# Tuning a nanobody against a bacterial PIN domain-containing protein

The target is a PIN domain-containing protein from bacteria.

Target sequence: MDFSKKITIIDTNVVLRYLLRDHEEFYLEAEALFDKAFSGKSKIFLFDTVIAEVVYVLSGLYKVKRQEIAQVLTELLKAKGIITIDKDILLDALKIFAEKNLDFVDSLLCAYGRKYQVISFDKKVKKCVQEIHTKDK

Starting nanobody, numbered sequentially rather than by an antibody scheme: QVQLVETGGGLVQPGGSLKLSCAASGSLLSFIDMGWYRQAPGKQRELVATMTLLGKTNSEDSVKGRFTISRDNAKNTVYLQMNSLKPEDTAVYYCNARRLAGPGEDYWGQGTQVTVSS

Computed backbone of the complex, before any changes:
Amino acid sequence: MDFSKKITIIDTNVVLRYLLRDHEEFYLEAEALFDKAFSGKSKIFLFDTVIAEVVYVLSGLYKVKRQEIAQVLTELLKAKGIITIDKDILLDALKIFAEKNLDFVDSLLCAYGRKYQVISFDKKVKKCVQEIHTKDK
Amino acid sequence: QVQLVETGGGLVQPGGSLKLSCAASGSLLSFIDMGWYRQAPGKQRELVATMTLLGKTNSEDSVKGRFTISRDNAKNTVYLQMNSLKPEDTAVYYCNARRLAGPGEDYWGQGTQVTVSS
Repeated sequence: MDFSKKITIIDTNVVLRYLLRDHEEFYLEAEALFDKAFSGKSKIFLFDTVIAEVVYVLSGLYKVKRQEIAQVLTELLKAKGIITIDKDILLDALKIFAEKNLDFVDSLLCAYGRKYQVISFDKKVKKCVQEIHTKDK
Repeated sequence: QVQLVETGGGLVQPGGSLKLSCAASGSLLSFIDMGWYRQAPGKQRELVATMTLLGKTNSEDSVKGRFTISRDNAKNTVYLQMNSLKPEDTAVYYCNARRLAGPGEDYWGQGTQVTVSS
């Protein structure tokens, strides 16, 4: 097997065990997976929905501050070997989440407004998209 | 190029207290874990206490109840509060950090001397 081309897809719980270390055995397994990616021996793909679920769990169950969630996930997403559908959009969504009083899914919708037309019936999302367009000008 | 700088070491009588500080050159949220290690003369470096990214702590049995690891994220500083110090706690104390996202190298400070003697 050519390890330089191996892509591993992981679920929400793998990310959570790594970040929380609340289960030692699962933490060590997650650490080994991430270390391979960080060293260039593999790649880990993260769905936007996995990131959204991580944000939801950290903020709702573990009461982590939104700024800390955004900082931690930004560091993880910028790491070598971590791939996503559109990393720039996902990083923008985390910044919006930290700075504005929007949940993460709404922050992600707003971030997509930089590249696509976003249609929403939610006033907060509409306002966020308008603000993004005004600042980018 | 993370820099870790320990301070707070010194000479103290048995039963005394010291608080060590480890100042990081960047955010503590960039580390998956941080910890304190110590090395006594003629011995191997040993773990004393650790803290995970989101603040879960652990102390080794030999210091449990006497040493407490804590942090101040606003100051990018990790602390080791050492109480009820004993002569066997005499060592150079090192701060260690491992990055959240990067190759598996640890970062170490230069160390600070703690000496417990009558």

All structures and binding changes described here are computed predictions, not laboratory measurements.

## 1. Ser27Asp and Ile32Phe

In the binder's CDR1 loop, Ser27 hydrogen-bonds to target Gln71 and Ile32 rests against target Tyr18. What do Ser27Asp and Ile32Phe do together?

Predicted binding is far weaker, so the starting design remains the baseline. The mutant cannot be placed reliably on the target, and either the added charge or the bulky ring could be responsible.

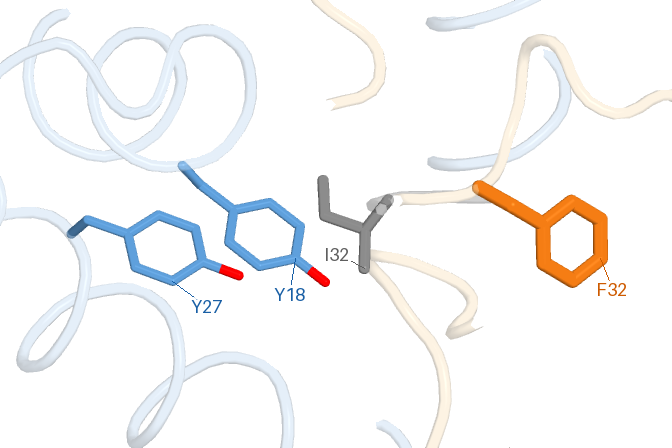
Ile32Phe is overlaid on the baseline pose, with the old side chain gray, the new one orange, and target Tyr18 and Tyr27 blue. Here and below, any dashes link polar atoms that lie close in one sampled model; the description keeps to bonds found in a majority of the models.

## 2. Ala101Ile

Ala101, in the binder's CDR3, nestles against target Phe38 and Ala79. How does the larger side chain of Ala101Ile fare?

It ranks far worse and is dropped. No dependable binding arrangement emerges, perhaps because a branched side chain is awkward to fit here.

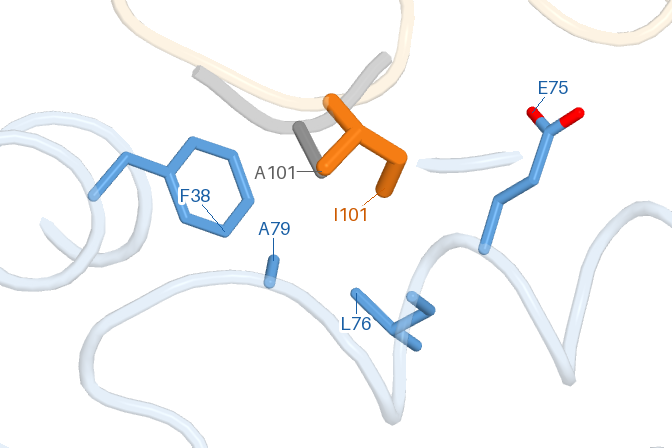
Ala101Ile is shown with target Phe38, Glu75, Leu76 and Ala79.

## 3. Leu100Tyr

Binder Leu100 in CDR3 lies against target Val72 and Glu75, while its backbone hydrogen-bonds to target Tyr18. What follows from Leu100Tyr?

The mutation is computed to be highly unfavorable, and leucine stays. The mutant's position is uncertain, but a rigid ring with a polar tip may fit poorly where leucine sits.

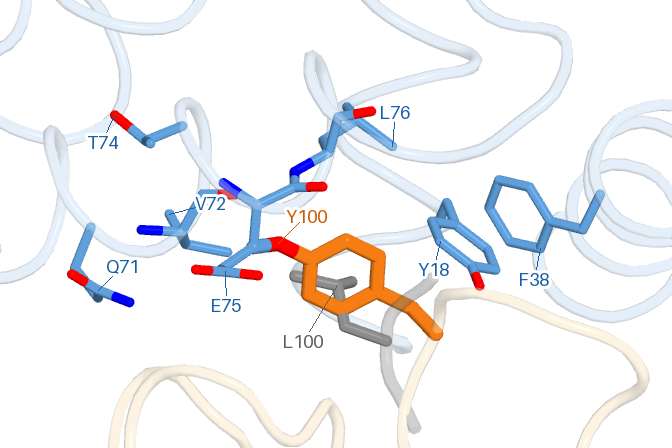
Leu100Tyr appears among target residues including Tyr18, Phe38, Val72 and Glu75.

## 4. Ile32Ser and Leu53Pro

Binder Ile32 touches target Tyr18, and Leu53 in CDR2 touches target Val72. What happens with Ile32Ser and Leu53Pro?

This mutant is expected to be a much weaker binder and is set aside. It has no convincing docked structure. Both mutations remove hydrophobic surface and proline also constrains the backbone, but their effects cannot be separated.

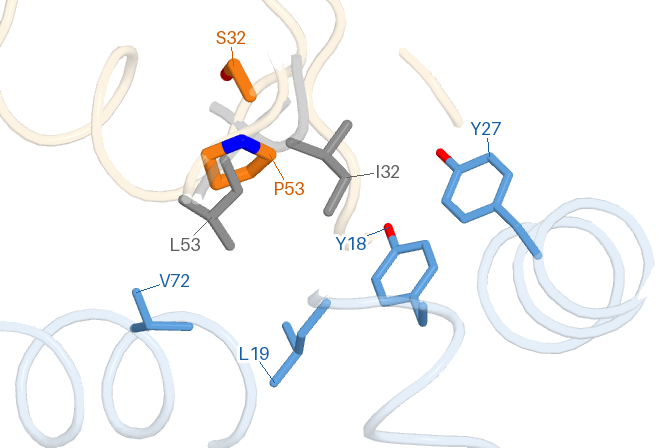
Leu53Pro and Ile32Ser are overlaid on the baseline pose beside target Tyr18, Leu19, Tyr27 and Val72.

## 5. Ser30Gly and Ala101Val

Ser30 in CDR1 grazes target Glu75, while binder Ala101 meets target Phe38 and Ala79. Where does Ser30Gly with Ala101Val rank?

It ranks far worse, leaving the baseline unchanged, and its placement is unresolved. Valine branches near the backbone like the isoleucine tried earlier, though glycine might also loosen CDR1.

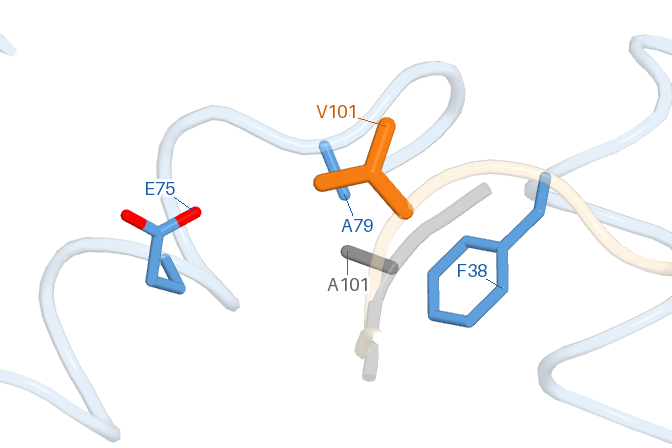
Ala101Val is drawn with target Phe38, Glu75 and Ala79.

## 6. Thr52Ile

Thr52 in CDR2 leans on target Arg21. What is the effect of Thr52Ile, which trades a hydroxyl for more hydrocarbon?

Predicted binding is stronger, and this mutant becomes the baseline. Ile52 touches target Leu20 as well as Arg21. Nearby, binder Leu54 exchanges target Leu20 and Val64 for Leu58 and Val72, and gains a backbone-to-backbone hydrogen bond with target Leu19. The benefit may come from this resettling of the loop.

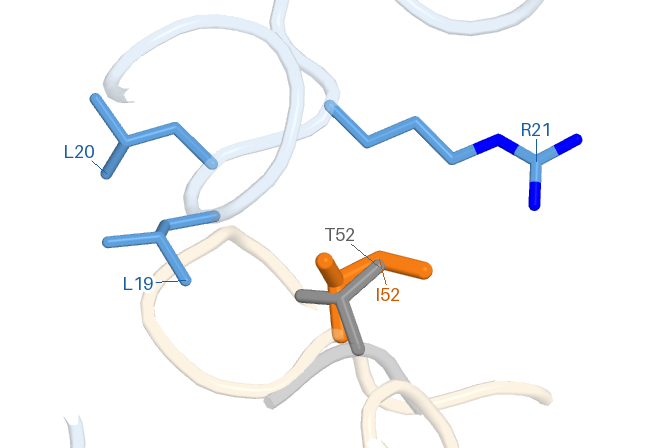
Thr52Ile is shown beside target Leu19, Leu20 and Arg21.

## 7. Leu54Phe

Binder Leu54 now sits among target Leu19, Leu58 and Val72, with its backbone bonded to that of Leu19. How does this patch respond to Leu54Phe?

The mutation is predicted to improve binding and is carried forward. Phe54 retains the backbone bond and contacts target Leu58, Val64 and Val72. Its broader ring probably fills this hydrophobic patch more fully.

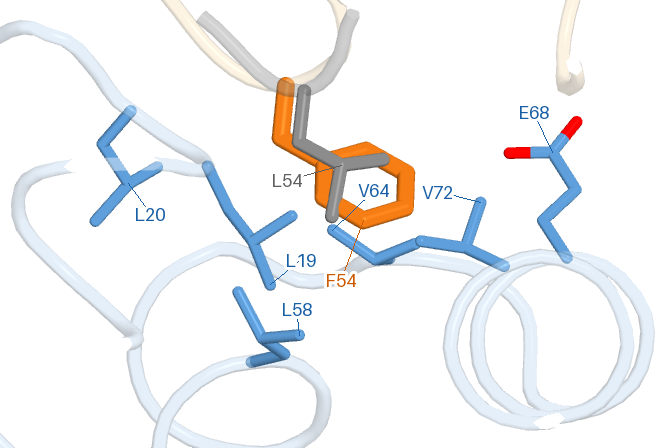
Leu54Phe appears with target residues including Leu19, Leu58, Val64 and Val72.

## 8. Arg98Phe

Arg98 in CDR3 forms a salt bridge with target Glu31 and a hydrogen bond with target Tyr27, but lies near the like charge of target Arg21. What is the net effect of Arg98Phe?

It is computed to be very unfavorable, so arginine stays. Phe98 finds no lasting partner on the target. The lost polar interactions apparently outweigh any relief from repulsion.

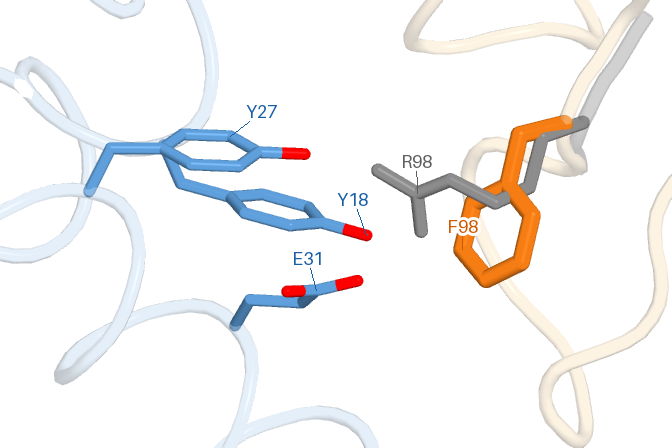
Arg98Phe is drawn with target Tyr18, Tyr27 and Glu31.

## 9. Ile52Glu and Ala101Ile

In this baseline, binder Ile52 contacts target Leu20 and Arg21, and binder Ala101 contacts target Phe38. What comes of pairing Ile52Glu with Ala101Ile?

The mutant ranks worse and is not kept. Glu52 only skims Leu20 and Arg21, forming no salt bridge. Ile101 reaches target Phe38, Glu75, Leu76 and Ala79, and binder Leu53 gains target Leu19. However, binder Phe54 and Arg98 lose their hydrogen bonds, and binder Leu100 leaves target Val72. The added packing seems not to repay these losses, whichever mutation causes them.

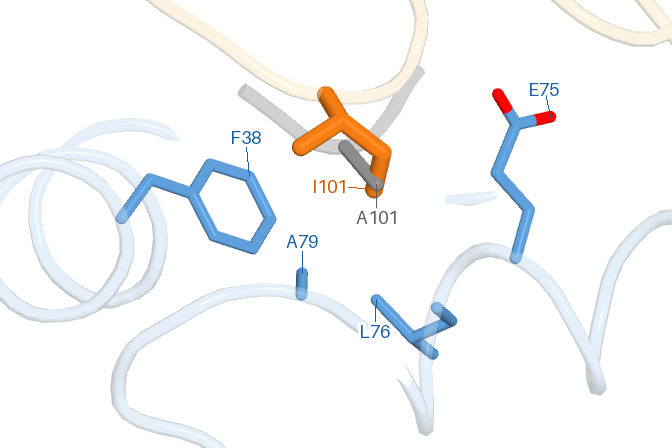
Ala101Ile is shown among target Phe38, Glu75, Leu76 and Ala79.

## 10. Ile32His

Binder Ile32 now lies against both Tyr18 and Leu19 of the target. What does Ile32His do there?

Predicted binding is much weaker, and isoleucine is retained. No trustworthy complex results; a polar ring may be a poor substitute for aliphatic packing.

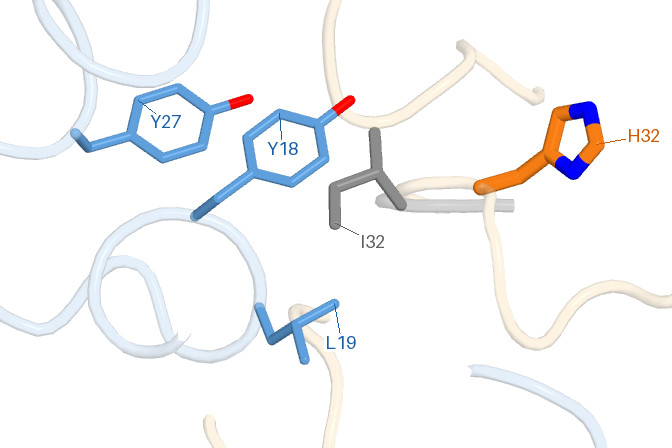
Ile32His is superimposed on the baseline pose near target Tyr18, Leu19 and Tyr27.

## 11. Ile52Met and Gly55Ile

Within CDR2, Ile52 presses on target Leu20 and Arg21, while Gly55 brushes target Leu19 and Leu20. How do Ile52Met and Gly55Ile fare?

The pair is predicted to impair binding severely and is discarded. The mutant's contacts cannot be established. The loop may need glycine's small size or backbone freedom, although methionine could also contribute.

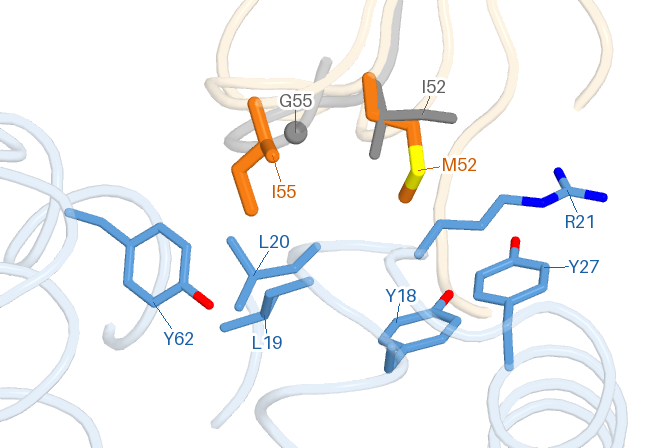
Ile52Met and Gly55Ile are overlaid on the baseline pose, with target residues including Leu19, Leu20, Arg21 and Tyr62.

## 12. Leu29Asn

Leu29 in CDR1 lies along a target helix at Glu68, Gln71 and Val72. How does Leu29Asn suit these partly polar neighbors?

It ranks far worse, so leucine remains. The mutant has no well-defined bound position. Leucine probably covers Val72 and the hydrocarbon stems of the polar residues, which an amide would do poorly.

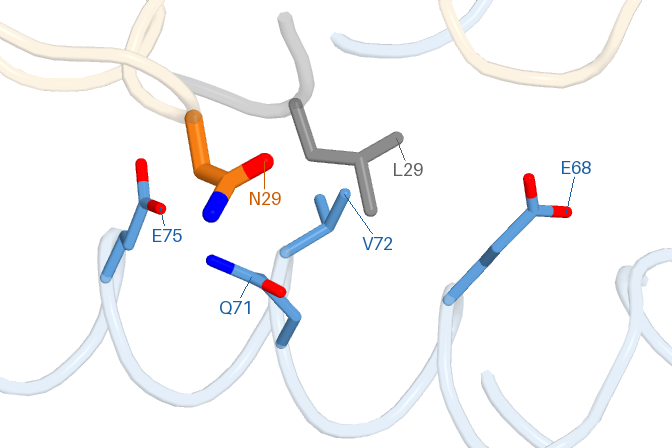
Leu29Asn appears beside target Glu68, Gln71, Val72 and Glu75.

## 13. Ser27Thr and Gly102Leu

Binder Ser27 hydrogen-bonds to target Gln71, and Gly102 in CDR3 just reaches target Phe38. What results from Ser27Thr with Gly102Leu?

The mutant is expected to be a far weaker binder and is dropped. Thr27 holds no stable contact, and Leu102 still only grazes Phe38. Binder Ile52 and Pro103 gain target Tyr27 and Asp35, respectively, but binder Ile32 loses target Leu19 and binder Leu100 loses its backbone bond to target Tyr18. The missing hydrogen bonds may explain the decline, though neither mutation is tested alone.

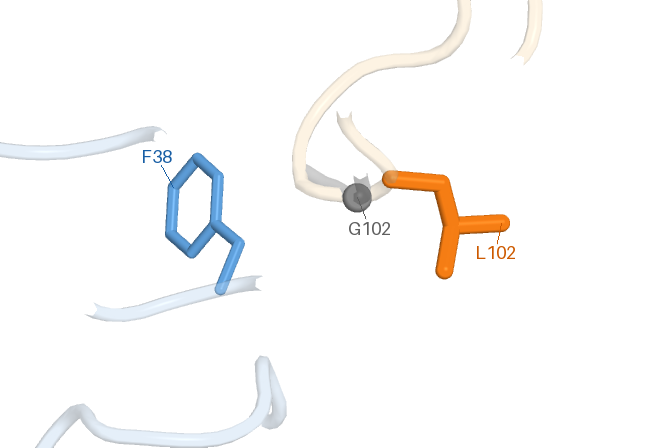
Gly102Leu is drawn next to target Phe38.

## 14. Leu53Met

Binder Leu53 rests on target Val72. What difference does the conservative mutation Leu53Met make?

It is computed to be strongly unfavorable, and leucine is kept. Met53 still meets Val72, so the contacts do not explain the result.

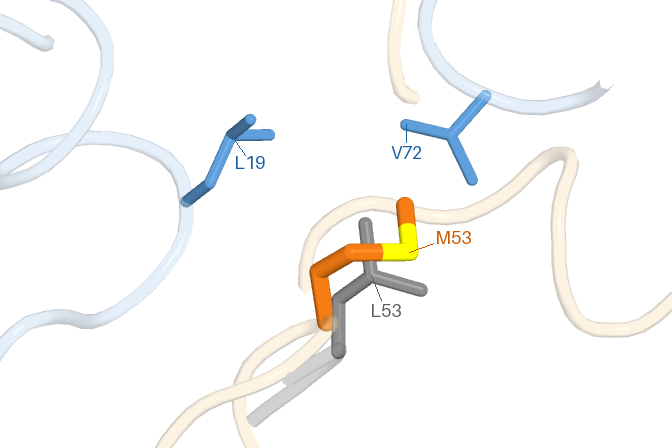
Leu53Met is shown with target Leu19 and Val72.

## 15. Gly104Asn

Gly104 in CDR3 has no consistent contact with the target. What does Gly104Asn change?

Predicted binding is stronger, and the mutation joins the baseline. Asn104 makes a backbone hydrogen bond with target Asp35. Replacing flexible glycine may steady the loop in a shape that allows this bond.

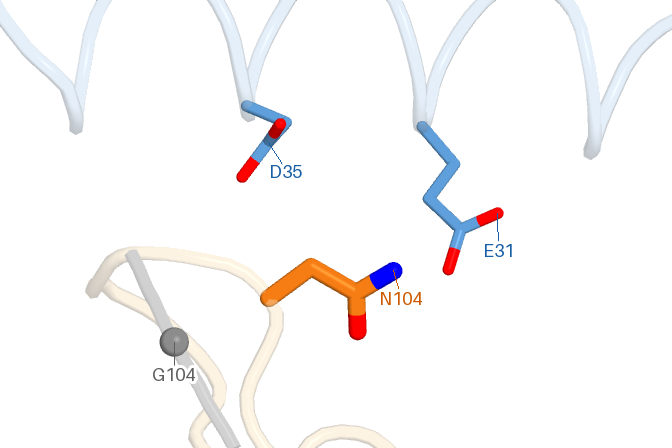
Gly104Asn appears with target Glu31 and Asp35.

## 16. Ile32Tyr

Binder Ile32 still contacts target Tyr18 and Leu19. How does Ile32Tyr fare beside that target ring?

It ranks far worse and is not adopted. The mutant cannot be docked with any certainty. Considered with the histidine, phenylalanine and serine mutants, this suggests a preference for isoleucine's shape and hydrophobicity, although the latter two carry other mutations.

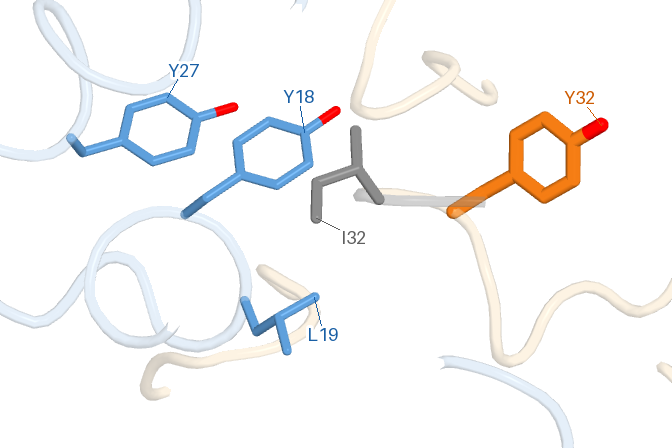
Ile32Tyr is laid over the baseline pose near target Tyr18, Leu19 and Tyr27.

## 17. Ile52Thr and Arg99Lys

Binder Ile52 touches target Leu20 and Arg21. Arg99 in CDR3, initially salt-bridged to target Glu75, now only brushes target Tyr18. What happens when the reversion Ile52Thr accompanies Arg99Lys?

The pair is predicted to improve binding, and both are kept. Thr52 retains only Arg21, and Lys99 remains at the edge of Tyr18. Binder Asn104 gains a hydrogen bond to target Glu31 and packing against target Asp35. Target Leu19 gains contact with binder Leu53 but loses binder Ile32 and the backbone bond to binder Phe54, which also leaves target Glu68.

Closer CDR3 contact may outweigh these losses, but neither mutation can be credited alone. Since isoleucine ranks better in mutant 6, the preference at position 52 may depend on its surroundings.

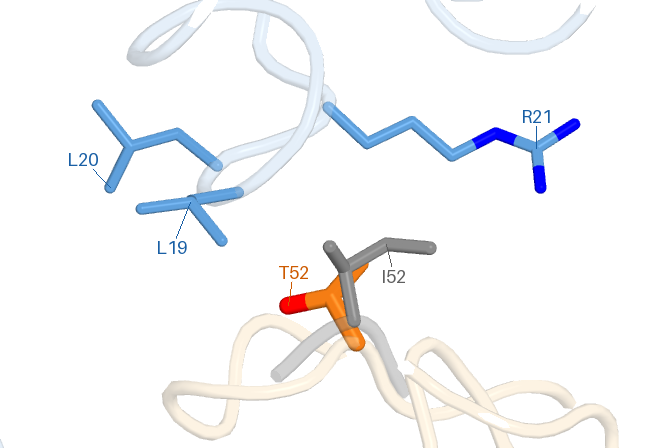
Ile52Thr is drawn beside target Leu19, Leu20 and Arg21.

## The resulting design

The best design is mutant 17, which carries Leu54Phe, Arg99Lys and Gly104Asn. It ranks far better than the start, and its interface is predicted with confidence.

Final sequence: QVQLVETGGGLVQPGGSLKLSCAASGSLLSFIDMGWYRQAPGKQRELVATMTLFGKTNSEDSVKGRFTISRDNAKNTVYLQMNSLKPEDTAVYYCNARKLAGPNEDYWGQGTQVTVSS

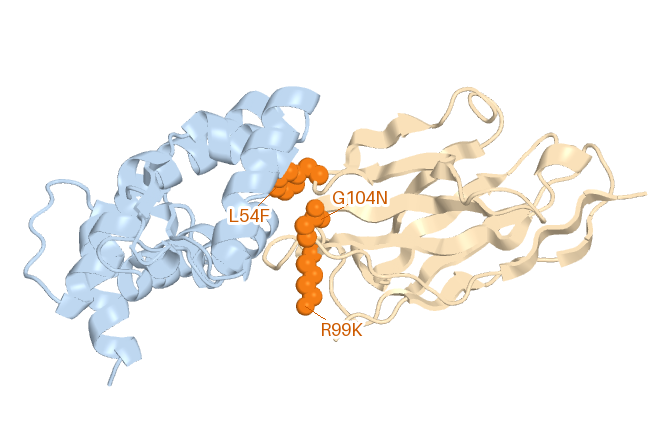
The whole final complex shows the target in pale blue and the binder in pale orange, with side chains that differ from the start as orange spheres.

## What this target wants from a binder

The predictions favor closely fitted hydrophobic side chains. Binder Leu29, Leu53, Phe54 and Leu100 gather around target Val72, with Phe54 extending to target Leu19, Leu58 and Val64, while binder Ile32 covers target Tyr18. An aromatic ring is favored at position 54, and the original aliphatic residues elsewhere in this group.

Around them, the favored design has polar partners: binder Ser27 for target Gln71, Ser30 for target Glu75, Asp33 for target Arg21, Arg98 for target Tyr27 and Glu31, and Asn104 for target Glu31 and Asp35. Binder position 52 suits threonine or isoleucine, depending on context. Binder Pro103 covers target Phe38.

The predictions argue against rings at binder positions 32, 98 and 100, asparagine at 29, methionine at 53 and branched side chains at 101. Bulk at binder Gly55 or Gly102 is also suspect, though that evidence comes only from paired mutations. Extra packing is generally not favored when it costs the established hydrogen bonds from CDR3 to target Tyr18 or Tyr27.